User: How does this minibinder sit on its target, an FCD domain-containing protein from Corynebacterium?

Target: MLEIYSVRTLLESQAVKLGIGQCDGVCVKELEEKLQQIQQALDAQDPAGFLDAEEAMLTCVFERAGNQTLMSFIRTLGARSHYYKMVGVKDVFEIGNVALLYDEAAQFVAGATTQDENMALDALNAHPRNEARISDNREIGGVSHGRLVL

Starting design: MTKEEKEEIFNEYLKKIDDEIFRRALRKALELAVQGDSEEMDEAYLKLAKIILEDYKEDKKEEEQ

Folding the sequences together gives this model.
């Protein structure tokens, strides 16, 4: 599982590096809409809605990389880690520290809007490290979901 | 790594796989690898290839059951 997170993180980072310079006014508007959807999911205490909106937000920038093969691998690796993402988000909701989730999303949007690659990458990479740590600590039977078949 | 070195490694993995779906996935990973321009991304694409091979081995093992 840790190797999956490591590869996913690197591919997503590459997609941001390739796509952030192509984030125009249409992309910025889409990002702002997804950030609003993230806030709504947090207000509603809706972890599934949060994950859906977060994935849609990140995808706005990833798709600007213009590489469907890269995007396909990102989607597949994301599906394999979905269970642990959900567990991690539910833990944040239970603790009542959802402001962290919003702040990370807002930082990503701000990075993309100003084309600040490092700001966007810092936000992107904060979440996967937490997910990997949760996966190690839960001792859940490590069920692998999704194969890397394109 | 050079393009030729990456191709050699991926071709060795392709020899171990007789399922066209997994072979296609490996060829697509090679497409990304030859576009790579950093040692970090070279390593990422090699790990991706290893994951594809391991998925194939697990799929083959399940078919035997």
């Amino acid at each position: 599982m840790l190797e999956i997170y490591s590869v996913r993180t690197l591919l997503e980072s590459q997609a941001v590096k390739l796509g952030i310079g192509q984030c125009d006014g249409v992309c910025v508007k889409e990002l702002e809409e997804k950030l609003q959807q993230i806030q709504q999911a947090l207000d509603a205490q809706d972890p599934a809605g949060f994950l859906d909106a977060e994935e849609a937000m990140l995808t706005c920038v990833f798709e600007r990389a213009g590489n469907q093969t890269l995007m396909s691998f990102i989607r597949t690796l994301g599906a394999r880690s979905h269970y642990y993402k959900m567990v991690g988000v539910k833990d944040v909701f239970e603790i009542g520290n959802v402001a962290l989730l919003y702040d990370e999303a807002a930082q990503f949007v701000a990075g993309a809007t100003t084309q600040d690659e490092n700001m966007a990458l810092d936000a992107l990479n904060a979440h996967p490290r937490n997910e990997a740590r949760i996966s190690d600590n839960r001792e859940i039977g490590g069920v692998s979901h999704g194969r890397l078949v394109l | 790594m050079t393009k030729e070195e990456k191709e050699e490694i991926f071709n060795e993995y392709l020899k171990k796989i007789d399922d066209e779906i997994f072979r296609r996935a490996l060829r697509k990973a090679l497409e990304l690898a030859v576009q790579g321009d950093s040692e970090e991304m070279d390593e990422a694409y090699l790990k991706l290839a290893k994951i594809i091979l391991e998925d194939y081995k697990e799929d083959k093992k399940e078919e035997e059951q």

Model: The structures and all shifts in binding described here come from computation, not experiment. The binder uses its second and third helices. On helix 2, K28, A29 and L32 gather around the target's F73, Q35 hydrogen-bonds to target N67, and I21 and F22 touch target V149.

On helix 3, E40, M41 and A44 cover the target's L10, while L48, I51 and I52 meet a hydrophobic patch formed by target I4, V7, F73 and L148. Binder D55 forms a salt bridge with target R80 and a hydrogen bond to the backbone of target L148. Binder E62 pairs with target R147.

User: What happens with L32I, Q35Y, E40D and K47E?

Model: This mutant is predicted to bind far more weakly than the starting design, which remains the baseline. It cannot be placed reliably, so only the old contacts offer clues. L32 lies against target T69, L70 and F73, where isoleucine's earlier branch may fit poorly, and tyrosine may not reproduce Q35's hydrogen bond. E40 and K47 touch target L10 and V7, so any of the changes could contribute.

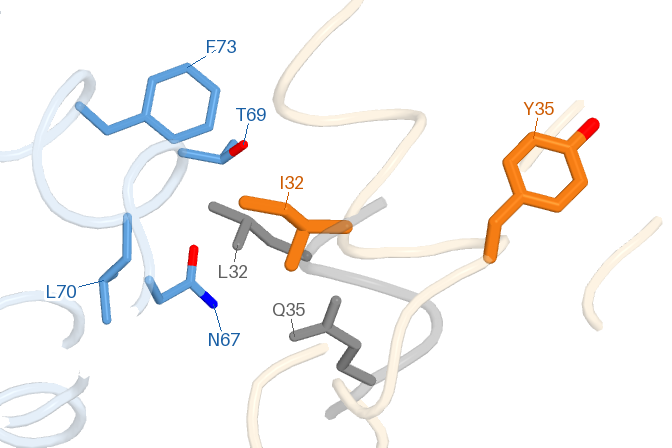
L32I and Q35Y near target N67, T69, L70 and F73, with old side chains gray, new ones orange and target residues blue. The close-ups each come from a single predicted structure, whose polar contacts are dashed; the description keeps to bonds found in a majority of the models.

User: And K28Q, E40D, M41Q and I51T?

Model: The modelled interaction gets much weaker, with no dependable pose. In the baseline, M41 covers target L10 and Q14, and I51 meets target I4 and L148. Making both polar plausibly costs hydrophobic burial, though the effects of K28Q and E40D cannot be separated out.

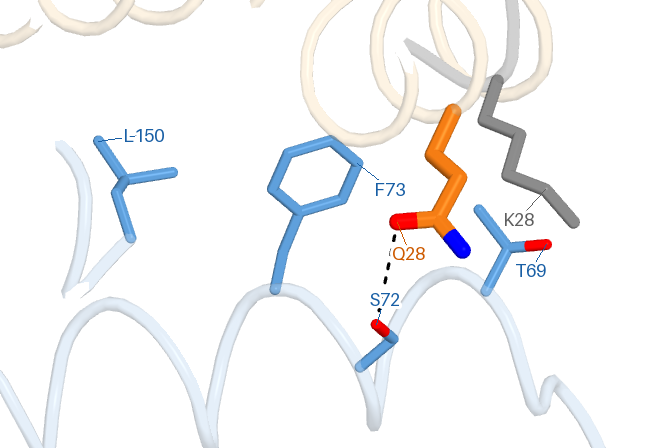
K28Q beside target T69, S72, F73 and L150.

User: What about F22Y, M41V, I51L and D55L?

Model: That combination badly underperforms in silico, and its position is uncertain. Leucine cannot supply D55's salt bridge to target R80 or its hydrogen bond to the target backbone. That is one candidate cause, but the other changes all reshape hydrophobic contacts too.

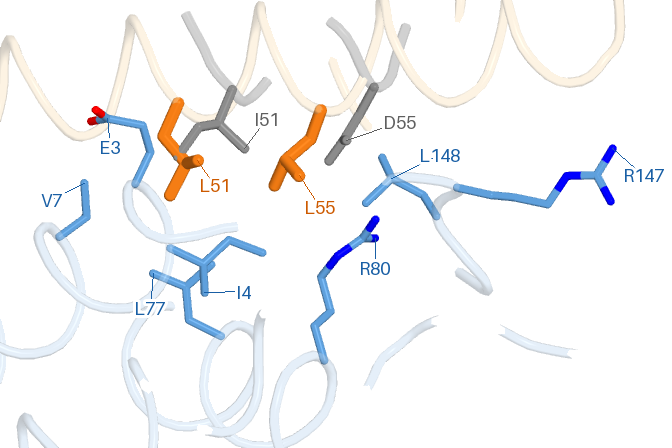
I51L and D55L with target E3, I4, V7, R80, R147 and L148.

User: How does E40Q with I51V fare?

Model: It is predicted to bind much more weakly. Q40 still touches target L10, but V51, a carbon shorter than isoleucine, keeps target I4 and loses L148. Binder K28 also slips off target T69, and M41 off target L10. Position 51 may need the reach to span its patch, although E40Q could share responsibility.

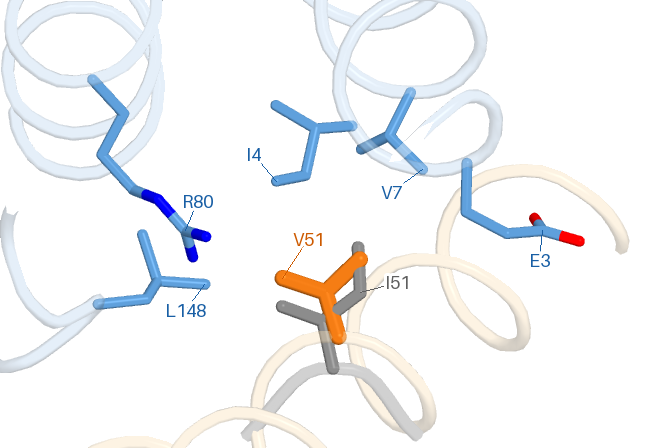
I51V among target E3, I4, V7, R80 and L148.

User: What do R24E and Q35D do?

Model: The modelled interaction weakens. R24 only grazes target L150, and E24 makes no lasting contact. D35 loses the hydrogen bond that Q35 makes to target N67, perhaps because aspartate is too short. That is the more visible loss, though the charge reversal at 24 may also matter.

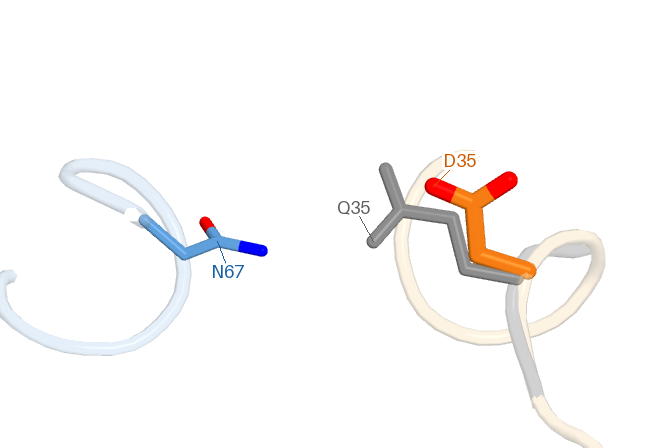
Q35D next to target N67.

User: Suppose the changes are K28E, L32I, L48I and I51V.

Model: Predicted binding falls sharply, and no trustworthy pose emerges. K28, L32 and L48 all touch the target's F73 in the baseline, so this mutant alters that ring's surroundings from both helices. Isoleucine and valine are hydrophobic, but their branching near the backbone may suit these sites poorly.

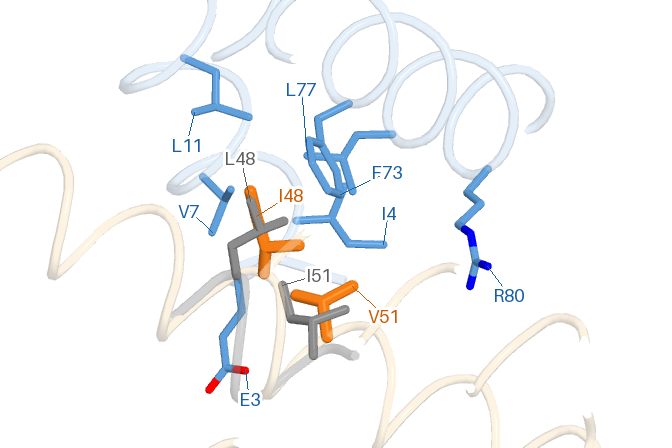
L48I and I51V with target I4, V7, L11, F73 and L77.

User: What of F22I, A25Y, I51T and D55K?

Model: This mutant underperforms heavily in silico and has no settled placement. Lysine at 55 would put a positive charge near target R80 and R147, and threonine makes 51 smaller and more polar. F22I removes a ring from target V149, while A25Y adds one where alanine just brushes the target. Their separate effects are unknown.

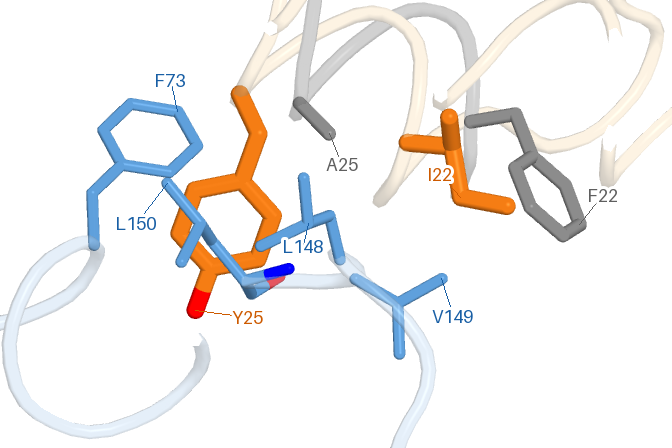
A25Y and F22I near target F73, L148, V149 and L150, with the mutant laid onto the baseline's pose.

User: And L32M, Q35R, E40F and A44N?

Model: The modelled interaction is far weaker, and the prediction cannot say where the binder sits. A44 lies against target L10, where a larger, polar asparagine may be unwelcome. The other changes disturb baseline contacts with that same leucine and with target N67, T69, L70 and F73, so no single cause stands out.

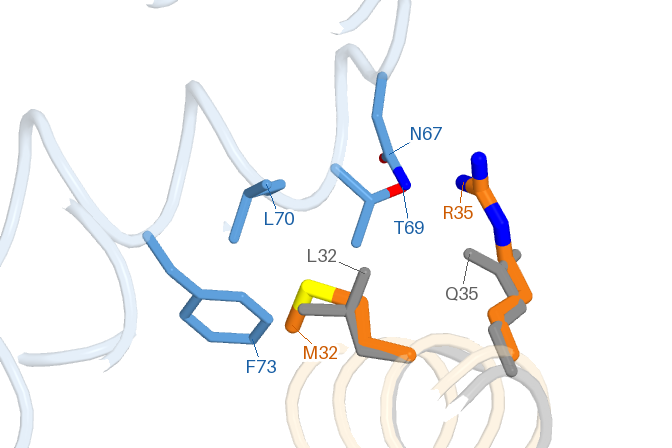
L32M and Q35R by target N67, T69, L70 and F73, with the mutant superimposed on the baseline's pose.

User: What if L48I and I52L just swap two isomers?

Model: Even this mutant is predicted to bind far more weakly, without a reliable pose. Both original residues touch target F73 and L148, and L48 also reaches target V7. Size and hydrophobicity are unchanged, which suggests that shape matters at one or both positions.

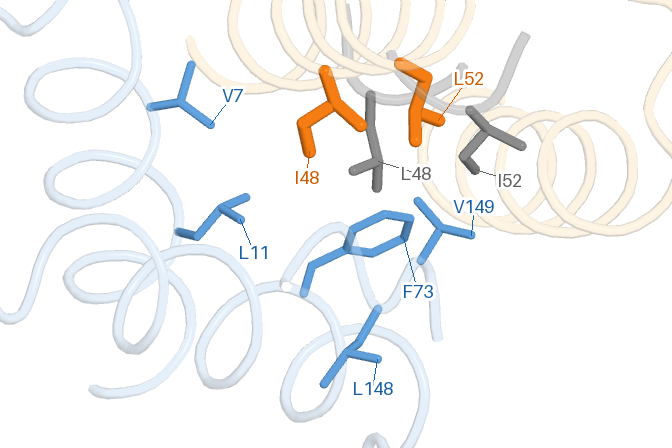
L48I and I52L amid target V7, L11, F73, L148 and V149.

User: How about I51T with D55W?

Model: The pair underperforms by a wide margin in silico, leaving the pose in doubt. Tryptophan lacks the carboxylate that pairs D55 with target R80, and threonine offers less nonpolar surface to target I4 and L148. Either could loosen the hold on this region.

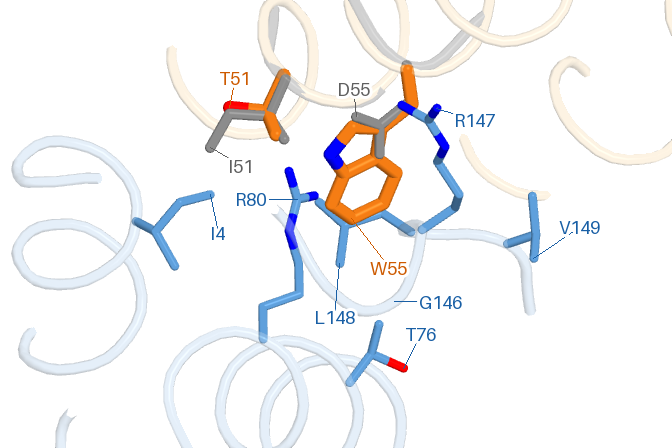
D55W and I51T near target I4, R80, R147 and L148, with the mutant overlaid on the baseline's pose.

User: What do A25L and G36I do?

Model: This mutant is predicted to bind more tightly and becomes the baseline. Where A25 only brushes the target, L25 rests against its L148, V149 and L150. In the binder's loop, G36 has no stable contact, whereas I36 reaches target Q14 and L18. Both plausibly bury hydrophobic surface that was underused.

Other contacts shift too. Binder E40 leaves target L10 for a salt bridge with target K17, E43 meets target L10, and K47 meets target S6. Binder I21 and F22 lose target V149.

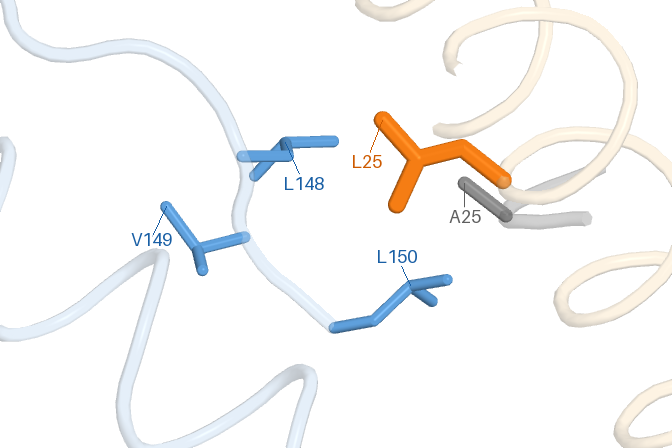
A25L against target L148, V149 and L150.

User: From there, what about I21R, S38N, E43R and K47L?

Model: The modelled interaction gets stronger, so these changes are carried into the baseline too. Unlike I21, R21 touches target V149, and F22 regains that contact. N38 hydrogen-bonds to target Q14, which serine only skims. R43 keeps the contact with target L10.

L47 stays against target E3 and V7, but gives up lysine's salt bridge to E3 and hydrogen bond to target S6. Binder K50 now meets target E3, as does the like-charged E54. The added contacts may outweigh the losses, but no change can be credited alone.

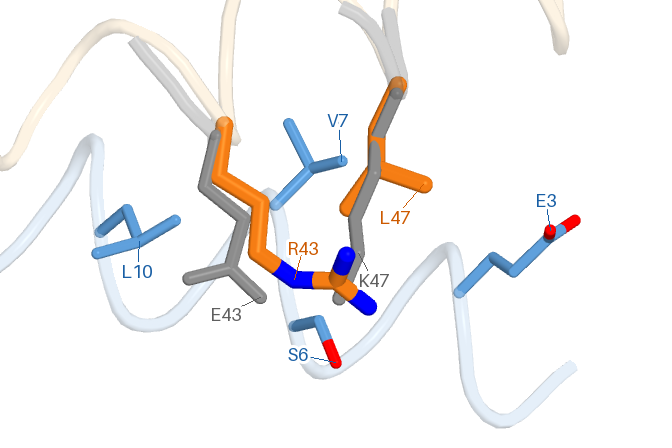
K47L and E43R along target E3, S6, V7 and L10.

User: What happens with R21K, L47F, L48Y and I51M?

Model: Binding is predicted to be much weaker. F47 adds target I4, but Y48 leaves target V7 for T76 and L77, hydrogen-bonding to T76. M51 trades target E3, I4 and L148 for L77 and R80. Meanwhile K21, F22 and L25 all lose target V149, and K28 loses target F73. The larger residues may displace the binder, so that new contacts come at the expense of established ones.

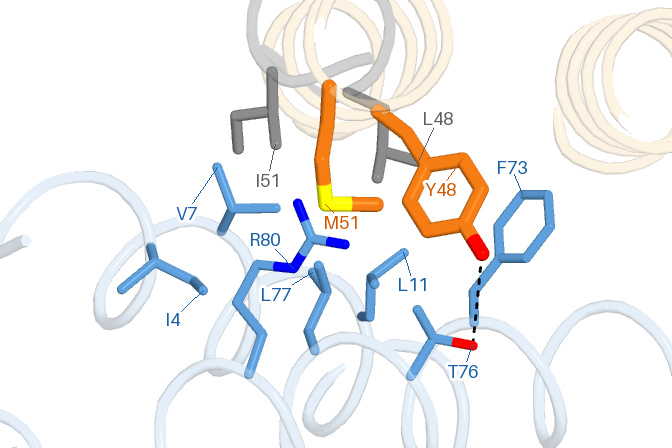
L48Y and I51M among target I4, V7, F73, T76, L77 and R80.

User: And L25F, I52V, D55S and D59F?

Model: In silico this mutant underperforms severely, with no credible pose. It removes the acids behind D55's salt bridge to target R80 and D59's to target R147. It also resizes residues 25 and 52, which both touch target L148. Lost charge pairing and poorer fit are both possible explanations.

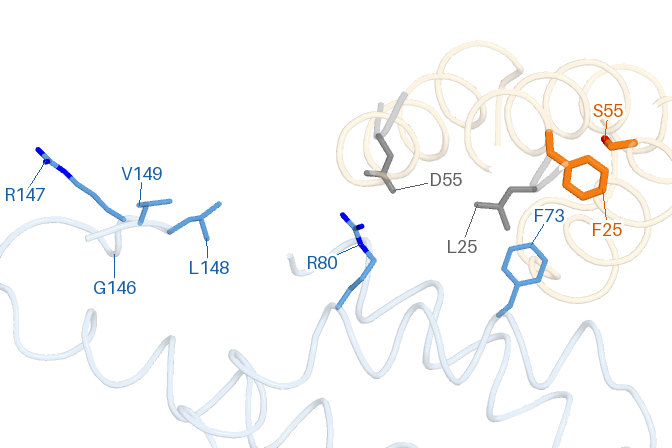
L25F and D55S near target F73, R80, R147, L148 and V149.

User: What about A33S, Q35E, E39P and E62A?

Model: Predicted binding is about the same, and the baseline stays. Positions 33 and 39 make no sustained target contact before or after. E35 keeps the hydrogen bond to target N67, which fits the idea that length matters there, since glutamate matches glutamine's reach. A62 loses the salt bridge to target R147, perhaps tolerably because D59 pairs with that arginine in the baseline too.

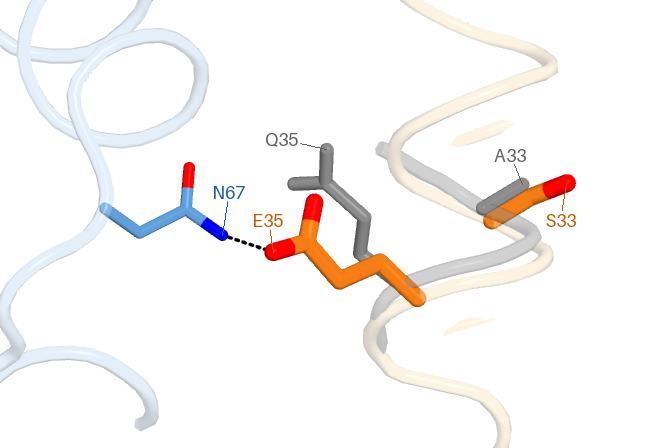
Q35E and A33S, shown with target N67.

User: How do K28Q and V34I fare?

Model: The modelled interaction is essentially unchanged, so neither is kept. Q28 still lies against target F73, but loses lysine's contact with target T69 and hydrogen bond to S72. Residue 34 stays clear of the target. This hints that the earlier mutant containing K28Q suffered from its other changes, although its baseline was different.

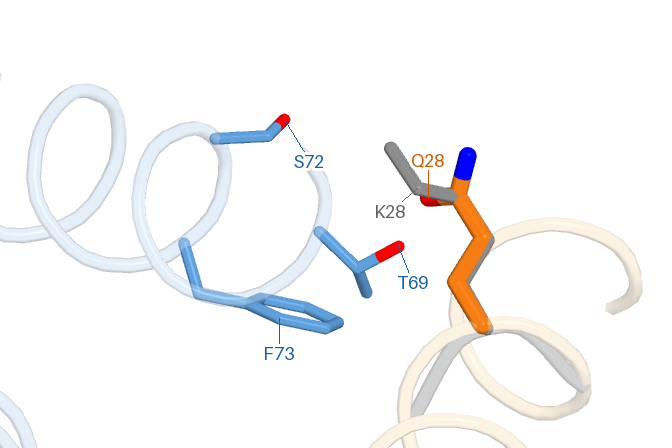
K28Q with target T69, S72 and F73.

User: What about R43I, L48F, D55Y and E62W?

Model: This mutant is predicted to bind far more weakly, and its placement is unresolved. Phenylalanine may crowd the site L48 fills between target V7 and F73, and tyrosine cannot make D55's salt bridge. The changes at 43 and 62, which touch target L10 and R147 in the baseline, may contribute too.

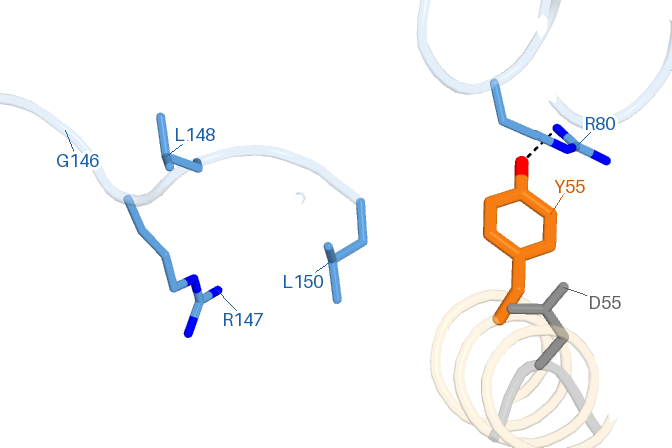
D55Y near target R80, G146, R147, L148 and L150.

User: Which design is best overall, and what does this target want?

Model: The best carries I21R, A25L, G36I, S38N, E43R and K47L. It is predicted to bind far more tightly than the start, with a confidently modelled interface.

Final design: MTKEEKEEIFNEYLKKIDDERFRRLLRKALELAVQIDNEEMDRAYLLLAKIILEDYKEDKKEEEQ

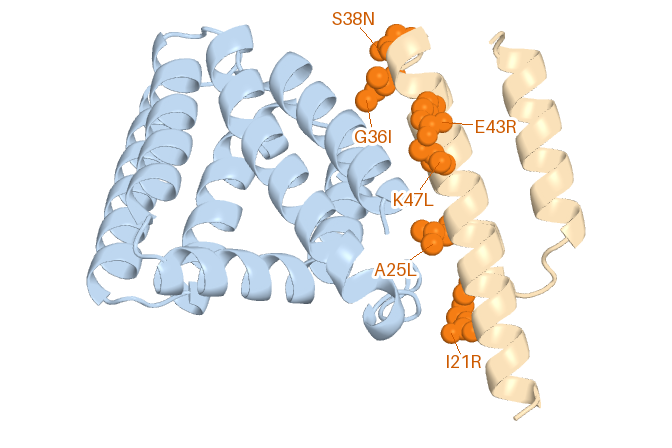
The final complex, with the target pale blue, the binder pale orange and side chains that differ from the start as orange spheres.

The predictions favor a closely fitted hydrophobic center: binder L32, L48, I51 and I52 against the target's I4, V7, F73 and L148, with M41 and A44 over target L10. They also favor D55, which links target R80 to the backbone of L148. Every mutant altering these positions does much worse in silico, though always with several changes at once.

The predicted gains come around that center, with hydrophobic side chains at 25 and 36 reaching target L148, V149 and L18. Further gain comes with asparagine at 38 bonding to target Q14, leucine at 47 beside target V7, and arginines at 21 and 43. Position 35 seems to need glutamine or glutamate to reach target N67, while 28, 33, 34, 39 and 62 tolerate some change.

The predictions argue against removing the acid at 55, making the center polar, forcing aromatic rings into 48, or assuming that similar hydrophobic side chains are interchangeable.